The target is a DUF1902 domain-containing protein from an Anaerolineae bacterium: MQSTDNGDRQQASSFPITITWETAAPVKLDYGQFHAAGNAMPQVRSFRRLSEVGELDDQLAHVRAAITAALEQILTGMQPTRAQLDEFPDEIASATLVAANARLSVTGVVLLDLTIETLSARA

The starting binder is a nanobody, numbered sequentially along its chain: QVQLQESGGGLVQAGGSLRLSCAASGNFDEGMVVGWYRQAPGKEREFVAGITRRLTFYADSVKGRFTISRDNAKNTVYLQMNSLKPEDTAVYYCAAYDPEEYRFYWGQGTQVTVSS

A model of the two together, with the target as the first chain:
């Protein structure tokens, strides 16, 4: 009765389908600073690896950190013009997703989707 | 439904250069993100460089030495690798990410060996 055959189902059902993320510090480019925020769709691939990160709050913080570090990597590496930032935010989001998944590869989570809702200059 | 074929790997001395090619066929489209990954023996696969329709991006370890580019007429993505170091030794894989279907497609890999 008490021996369910899958404790992993309990862990999986508690992990969110969609998360929000936000840069804690502005992303610094040569010509200015930017605040960014958006959504992502994480998928658990390995509960064992994910449990090694910590509890749910630690796991979510780790995923969010991978996203924001990846965005910083993309933007500082590209040094996009302001026109490029305005013209193709979806391509920046897709590039960020790819870089974030590289950072997450050993943690048992993969991002299926990532959106940038806000990408705005800060003085 | 997307096939990727890498070529251009080989043996090169440190400081040398190689150019890798990734030829895409099937239902490949310009909305996909194409990237290069590498895996050294006993290590996890790591991201090297990526390209979208209009953007390029790089891992910190290769920035300034490697250049990713695309020839749309040939459906081919290139990785120009300059100033090669022994730590660049790995199997290099081409991959394509389809953001509409949430899928990765992988090539077979090509060996790059950089001798001291």
């Amino acid at each position: 009765m008490q021996s369910t055959d899958n404790g992993d189902r309990q862990q999986a059902s508690s992990f969110p389908i969609t998360i929000t993320w936000e840069t804690a510090a502005p992303v610094k480019l040569d010509y200015g600073q930017f605040h960014a925020a958006g959504n992502a769709m994480p998928q658990v691939r390995s509960f064992r690896r994910l449990s090694e990160v910590g509890e749910l709050d630690d796991q979510l913080a780790h995923v969010r950190a991978a996203i924001t570090a990846a965005l910083e990597q993309i933007l500082t590496g590209m040094q996009p013009t302001r026109a490029q930032l305005d013209e193709f935010p979806d391509e920046i989001a897709s590039a960020t997703l790819v870089a974030a998944n590289a950072r997450l590869s050993v943690t048992g989570v993969v991002l299926l989707d990532l959106t940038i809702e806000t990408l705005s200059a800060r003085a | 439904q997307v096939q990727l074929q890498e070529s251009g790997g080989g043996l090169v001395q440190a400081g040398g250069s190689l150019r890798l090619s990734c030829a895409a066929s099937g239902n490949f489209d310009e909305g996909m993100v194409v990237g290069w990954y590498r895996q050294a023996p006993g290590k996890e696969r790591e991201f090297v460089a990526g390209i979208t329709r209009r953007l390029t991006f790089y891992a910190d370890s290769v920035k300034g030495r490697f250049t990713i580019s695309r020839d749309n007429a040939k459906n081919t993505v290139y990785l120009q690798m300059n100033s090669l170091k022994p730590e660049d030794t790995a199997v290099y894989y081409c991959a394509a990410y389809d953001p509409e279907e949430y899928r990765f497609y992988w090539g077979q890999g090509t060996q790059v060996t950089v001798s001291s």

The site spans a helical surface of the target, including Met78, Glu91, Leu97 and Val98, and neighboring strands bearing Met41, Leu112 and Asp113. All structures and shifts in binding described here come from computation, with no measurement to confirm them. Each trial mutates the template, the best design so far.

What does V33I do in CDR1?

Prediction: The mutant is a poorer predicted binder. Val33 rests against the target's Val98, and isoleucine keeps that contact while also reaching Ser94. The contacts do not explain the decline.

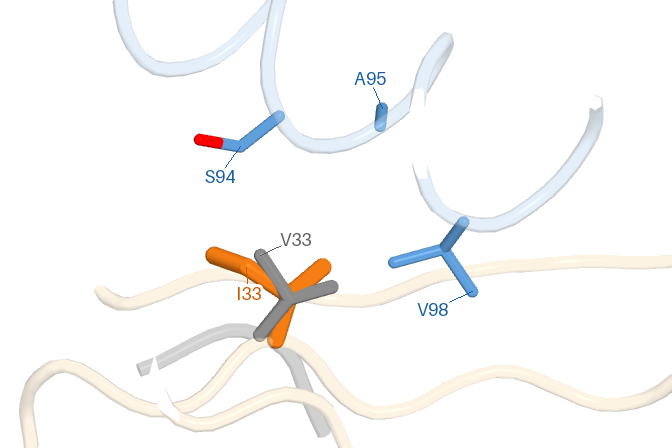
V33I beside target Ser94, Ala95 and Val98, with the old side chain gray, the new one orange and target residues blue. Here and below, any dashes link polar atoms that lie close in one sampled model; the text counts only contacts that most of the models share.

How does R54H in CDR2 fare?

Prediction: Predicted affinity increases, and R54H enters the template. Histidine retains arginine's contacts with the target's Phe88 and Glu91 and its backbone hydrogen bond to Glu91, but trades the salt bridge for another hydrogen bond. Binder Leu55 gains contact with target Gln84, and binder Phe57 with Met78, so the compact ring may let the loop settle closer.

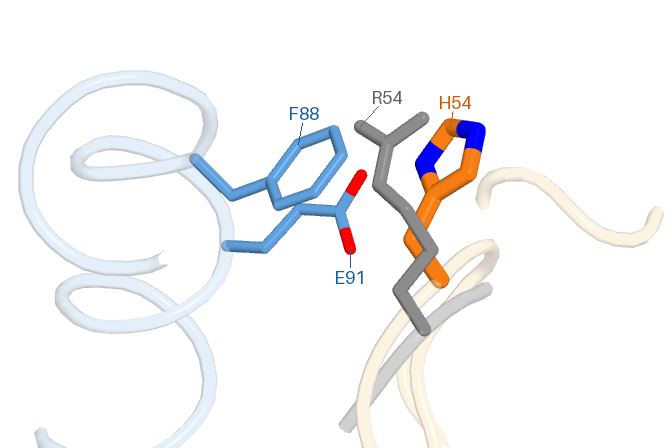
R54H with target Phe88 and Glu91.

What happens with L55F+Y97I, in CDR2 and CDR3?

Prediction: The pair is predicted to be severely damaging. Phe55 keeps leucine's contacts with the target's Met78, Gln84 and Phe88 and adds Glu91. Ile97 still meets target Leu97 and Val98, but loses tyrosine's contact with Ser94 and its hydrogen bond to the Leu112 backbone. Those losses are a plausible cause, though this trial cannot separate the mutations.

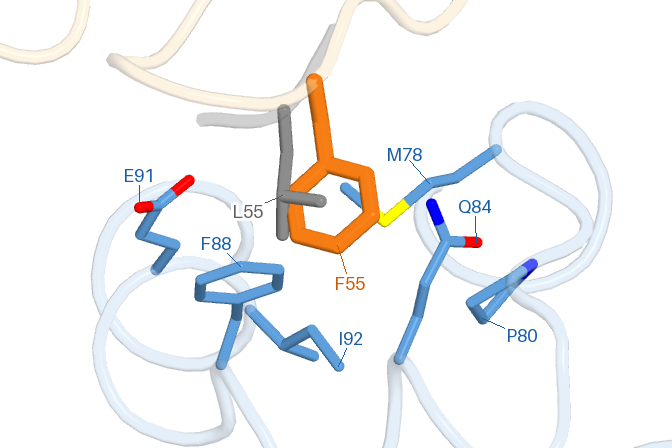
L55F among target Met78, Gln84, Phe88 and Glu91.

How does V33I behave alongside His54?

Prediction: It comes out behind in the prediction. Valine now touches the target's Ser94 and Val98, whereas isoleucine touches only Ser94, and binder Tyr97 loses its own Ser94 contact. Both trials at this position suggest little room for a larger side chain.

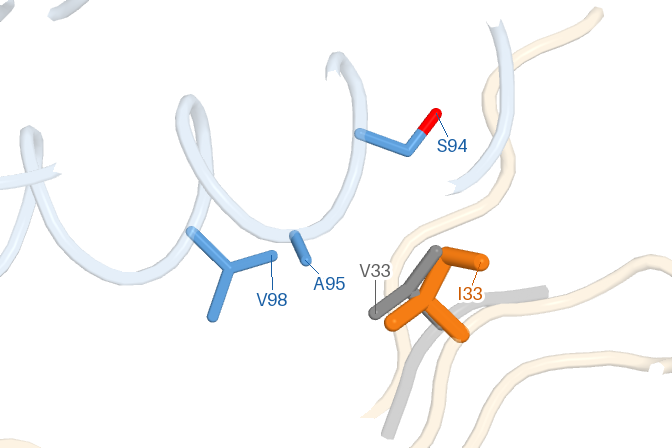
V33I near target Ser94, Ala95 and Val98.

What does Y97E do in CDR3?

Prediction: Predicted affinity decreases. Glutamate stays against the target's Leu97 and Val98 but gives up Ser94 and the Leu112 hydrogen bond. Binder Phe47 also parts from target Ala99, and binder Phe104 from Leu97. A negative charge probably suits this largely nonpolar patch poorly.

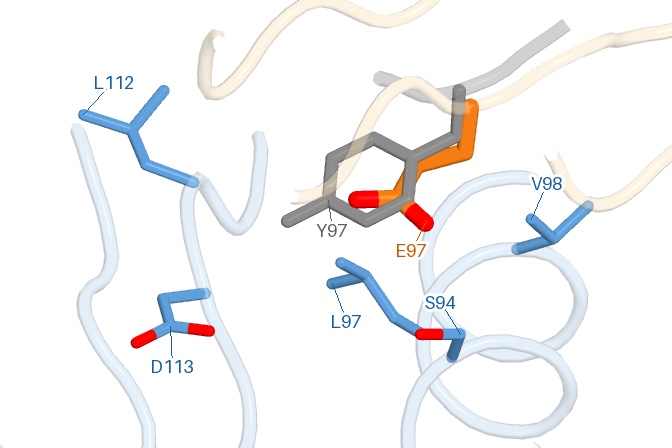
Y97E with target Ser94, Leu97, Val98 and Leu112.

And Y97L at the same position?

Prediction: The mutation is computed to be strongly unfavorable. Of tyrosine's partners on the target, only Leu97 remains. Hydrophobicity alone seems insufficient here, since leucine has neither the reach of the ring nor its hydroxyl.

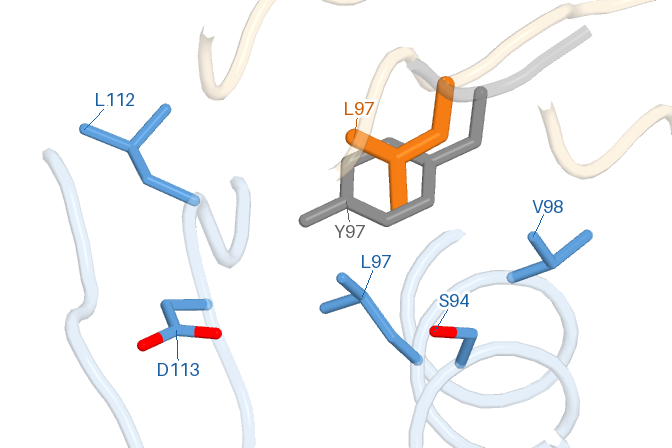
Y97L with target Ser94, Leu97, Val98 and Leu112.

What comes of T52Y+L55N in CDR2?

Prediction: This is a far poorer predicted binder. In the template, Thr52 hydrogen-bonds to the target's Glu91, and Leu55 lies against Met78, Gln84 and Phe88. The mutant cannot be placed reliably on the target, so its contacts are unknown. A bulky tyrosine might crowd Glu91, or a polar asparagine might mismatch the nonpolar surface.

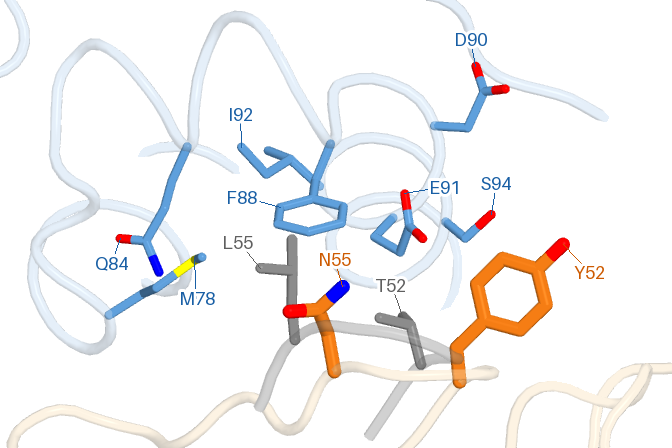
T52Y+L55N near target Met78, Gln84, Phe88 and Glu91.

What is the effect of F104Q in CDR3?

Prediction: It is predicted to be tolerated, with essentially no change, and the template stays as it is. Phenylalanine's contacts with the target's Leu97, Val98 and Asn101 give way to a hydrogen bond with Asn101. The ring appears dispensable.

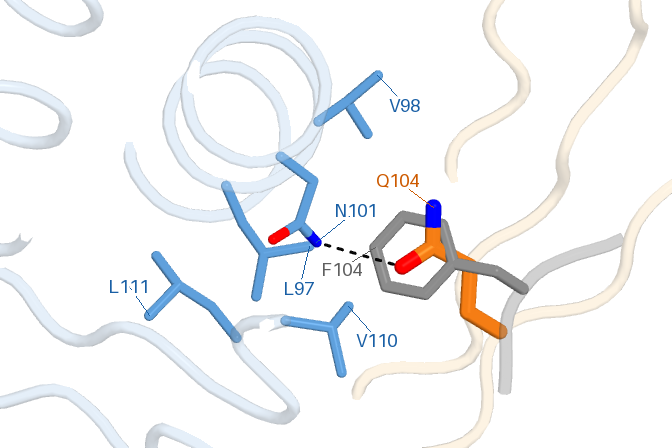
F104Q beside target Leu97, Val98 and Asn101.

How does Y58H+Y97V, spanning CDR2 and CDR3, compare?

Prediction: The pair comes out behind in the prediction. Tyr58 only grazes the target's Gln73 and Gly77, and histidine finds no lasting partner. Val97 keeps only target Leu97, losing Ser94, Val98 and the Leu112 hydrogen bond. Binder Tyr102 gains target Met41, while binder Phe104 loses Leu97. Earlier trials point toward position 97, but neither mutation is isolated.

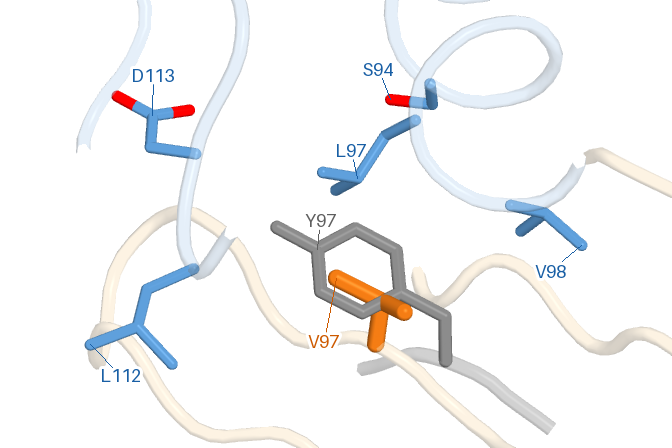
Y97V with target Ser94, Leu97, Val98 and Leu112.

What follows from P99R+Y102K in CDR3?

Prediction: The pair is computed to be favorable, and both mutations join the template. Where proline just brushes the target's Ser94, Arg99 forms salt bridges with Asp90 and Asp113 and hydrogen bonds to Ser94 and the Leu114 backbone. Lys102 keeps tyrosine's contacts with target Leu112 and Asp113, reaches Met41 and makes its own salt bridge with Asp113. Binder Tyr97 also settles against Leu112. Positive charges plausibly complement this acidic region, though each mutation's share is unknown.

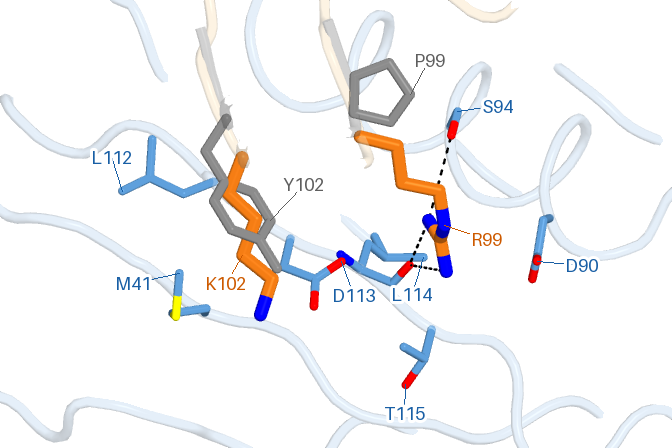
P99R+Y102K among target Met41, Asp90, Ser94, Asp113 and Leu114.

What does L55F do on its own?

Prediction: Predicted affinity is about unchanged, and the template keeps leucine. Phenylalanine adds the target's Pro80, Gln84 and Glu91 to leucine's Met78 and Phe88. Possibly offsetting this, binder Phe47 loses target Ile74, binder Phe104 loses Val110, and binder Lys63 loses its hydrogen bond to the Gly77 backbone. Although the template differs, this suggests that Y97I drove the earlier pair's decline.

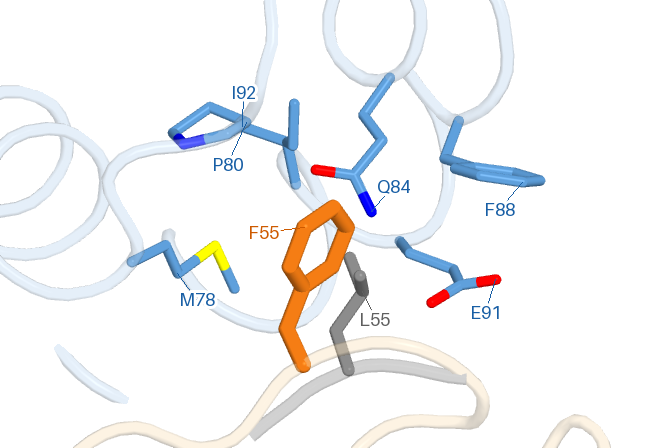
L55F among target Met78, Pro80, Gln84, Phe88 and Glu91.

How does K102W fare in CDR3?

Prediction: It is predicted to be damaging. Tryptophan still touches the target's Met41 and Asp113, but lacks lysine's Leu112 contact and its salt bridge to Asp113. The large neutral ring apparently cannot make up for them.

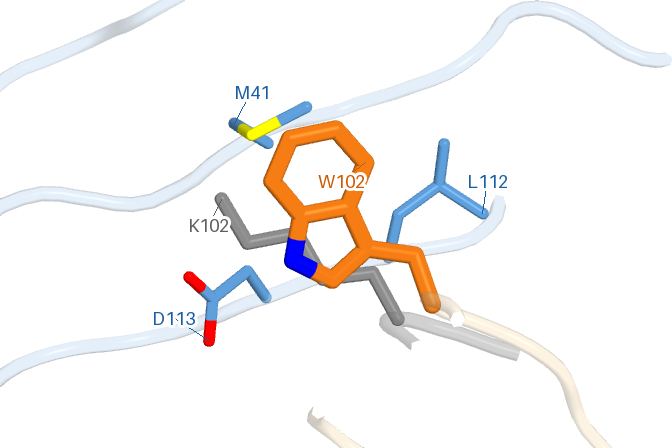
K102W with target Met41, Leu112 and Asp113.

What about K102F?

Prediction: Predicted affinity decreases. Phenylalanine touches the target's Met41, Leu112 and Asp113, as lysine does, but forms no salt bridge. Binder Tyr97 loses close contact with target Ser94 and Leu112, and binder Arg99 with Asp90. The missing charge is common to both aromatic mutations and probably matters.

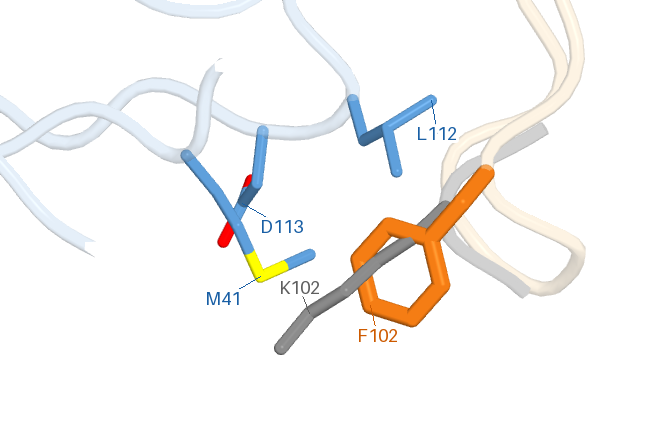
K102F with target Met41, Leu112 and Asp113.

What results from L55M+K102I?

Prediction: The double mutant is a poorer predicted binder. Met55 adds the target's Gln84 and Glu91 to leucine's contacts, while Ile102 retains only Leu112. Among other shifts, binder Tyr97 gains a hydrogen bond to target Asp113 and binder Val33 loses Val98. Losing lysine's salt bridge fits the earlier pattern, but methionine's effect is not isolated.

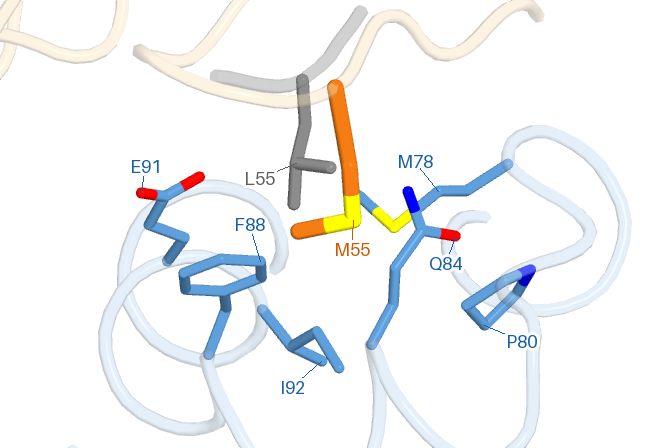
L55M among target Met78, Gln84, Phe88 and Glu91.

How does T52I+Y97W compare with the template?

Prediction: It is computed to be unfavorable. Ile52 touches the target's Glu91 without threonine's hydrogen bond. Trp97 keeps target Ser94 and Leu97 and gains Val98, but loses Leu112 and its backbone hydrogen bond. The binder shifts position, with its Glu44 forming a salt bridge to target Arg49 and its Phe47 leaving Ile74 and Ala99 for Ala102. Either lost hydroxyl, or tryptophan's bulk, could be responsible.

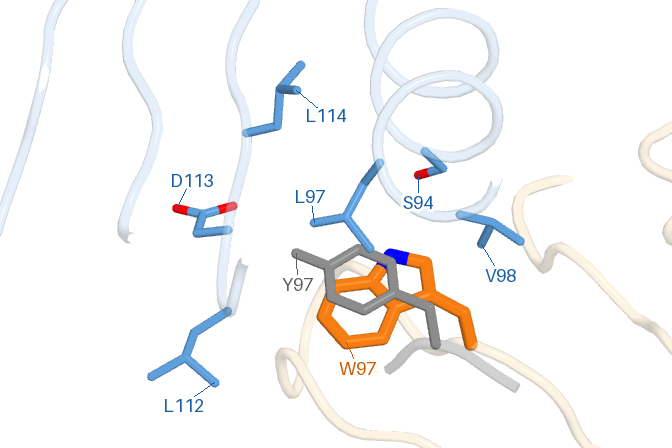
Y97W with target Ser94, Leu97, Val98 and Leu112.

What does F104I do in CDR3?

Prediction: The mutation is predicted to be advantageous and enters the template. Isoleucine exchanges phenylalanine's contacts with the target's Leu97, Val98, Asn101 and Val110 for Leu112. Binder Leu55 gains target Glu91, and binder Phe57 and Tyr97 gain Val98, although Tyr97 loses Ser94 and Leu112, hydrogen bond included. A smaller nonpolar side chain may let its neighbors sit better, but the contacts leave the reason uncertain.

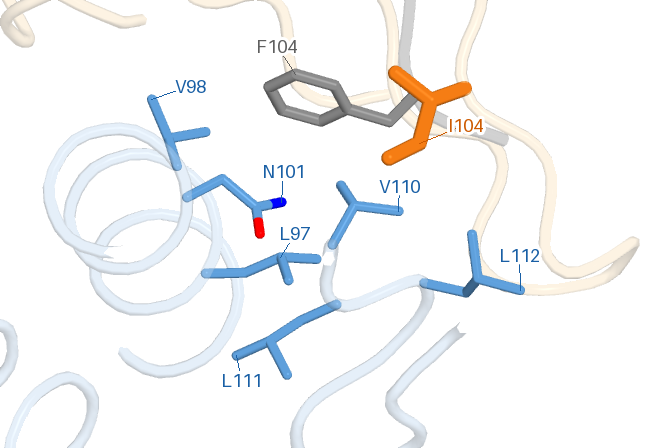
F104I near target Leu97, Val98, Asn101, Val110 and Leu112.

The best design overall carries R54H+P99R+Y102K+F104I and is a far better predicted binder than the start, with a confidently modelled interface: QVQLQESGGGLVQAGGSLRLSCAASGNFDEGMVVGWYRQAPGKEREFVAGITRHLTFYADSVKGRFTISRDNAKNTVYLQMNSLKPEDTAVYYCAAYDREEKRIYWGQGTQVTVSS

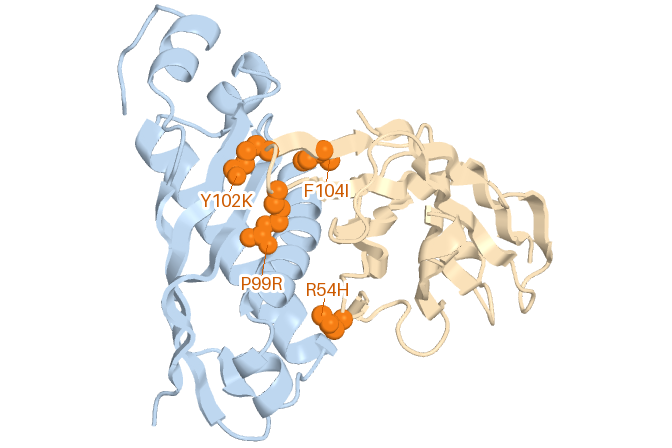
The whole final complex, with the target pale blue, the binder pale orange and the changed side chains as orange spheres.

What does this target want from a binder?

The predictions favor positive side chains facing the target's Asp113, supplied by binder Arg99 and Lys102. In CDR2, they favor Thr52 and His54 hydrogen-bonding to target Glu91, with nonpolar Leu55 and Phe57 covering Met78 and its surroundings. Phenylalanine is also tolerated at 55.

Around target Val98, binder Val33, Tyr37, Phe47 and Tyr97 provide close contact. Every design replacing Tyr97 falls behind in the prediction. Its hydrogen bond ends up on target Asn101, so the combination of ring and hydroxyl may matter more than any one partner. At binder position 104, isoleucine is favored over phenylalanine.

The predictions disfavor isoleucine at binder position 33, aliphatic or acidic residues at 97, uncharged replacements for Lys102, and the combination T52Y+L55N.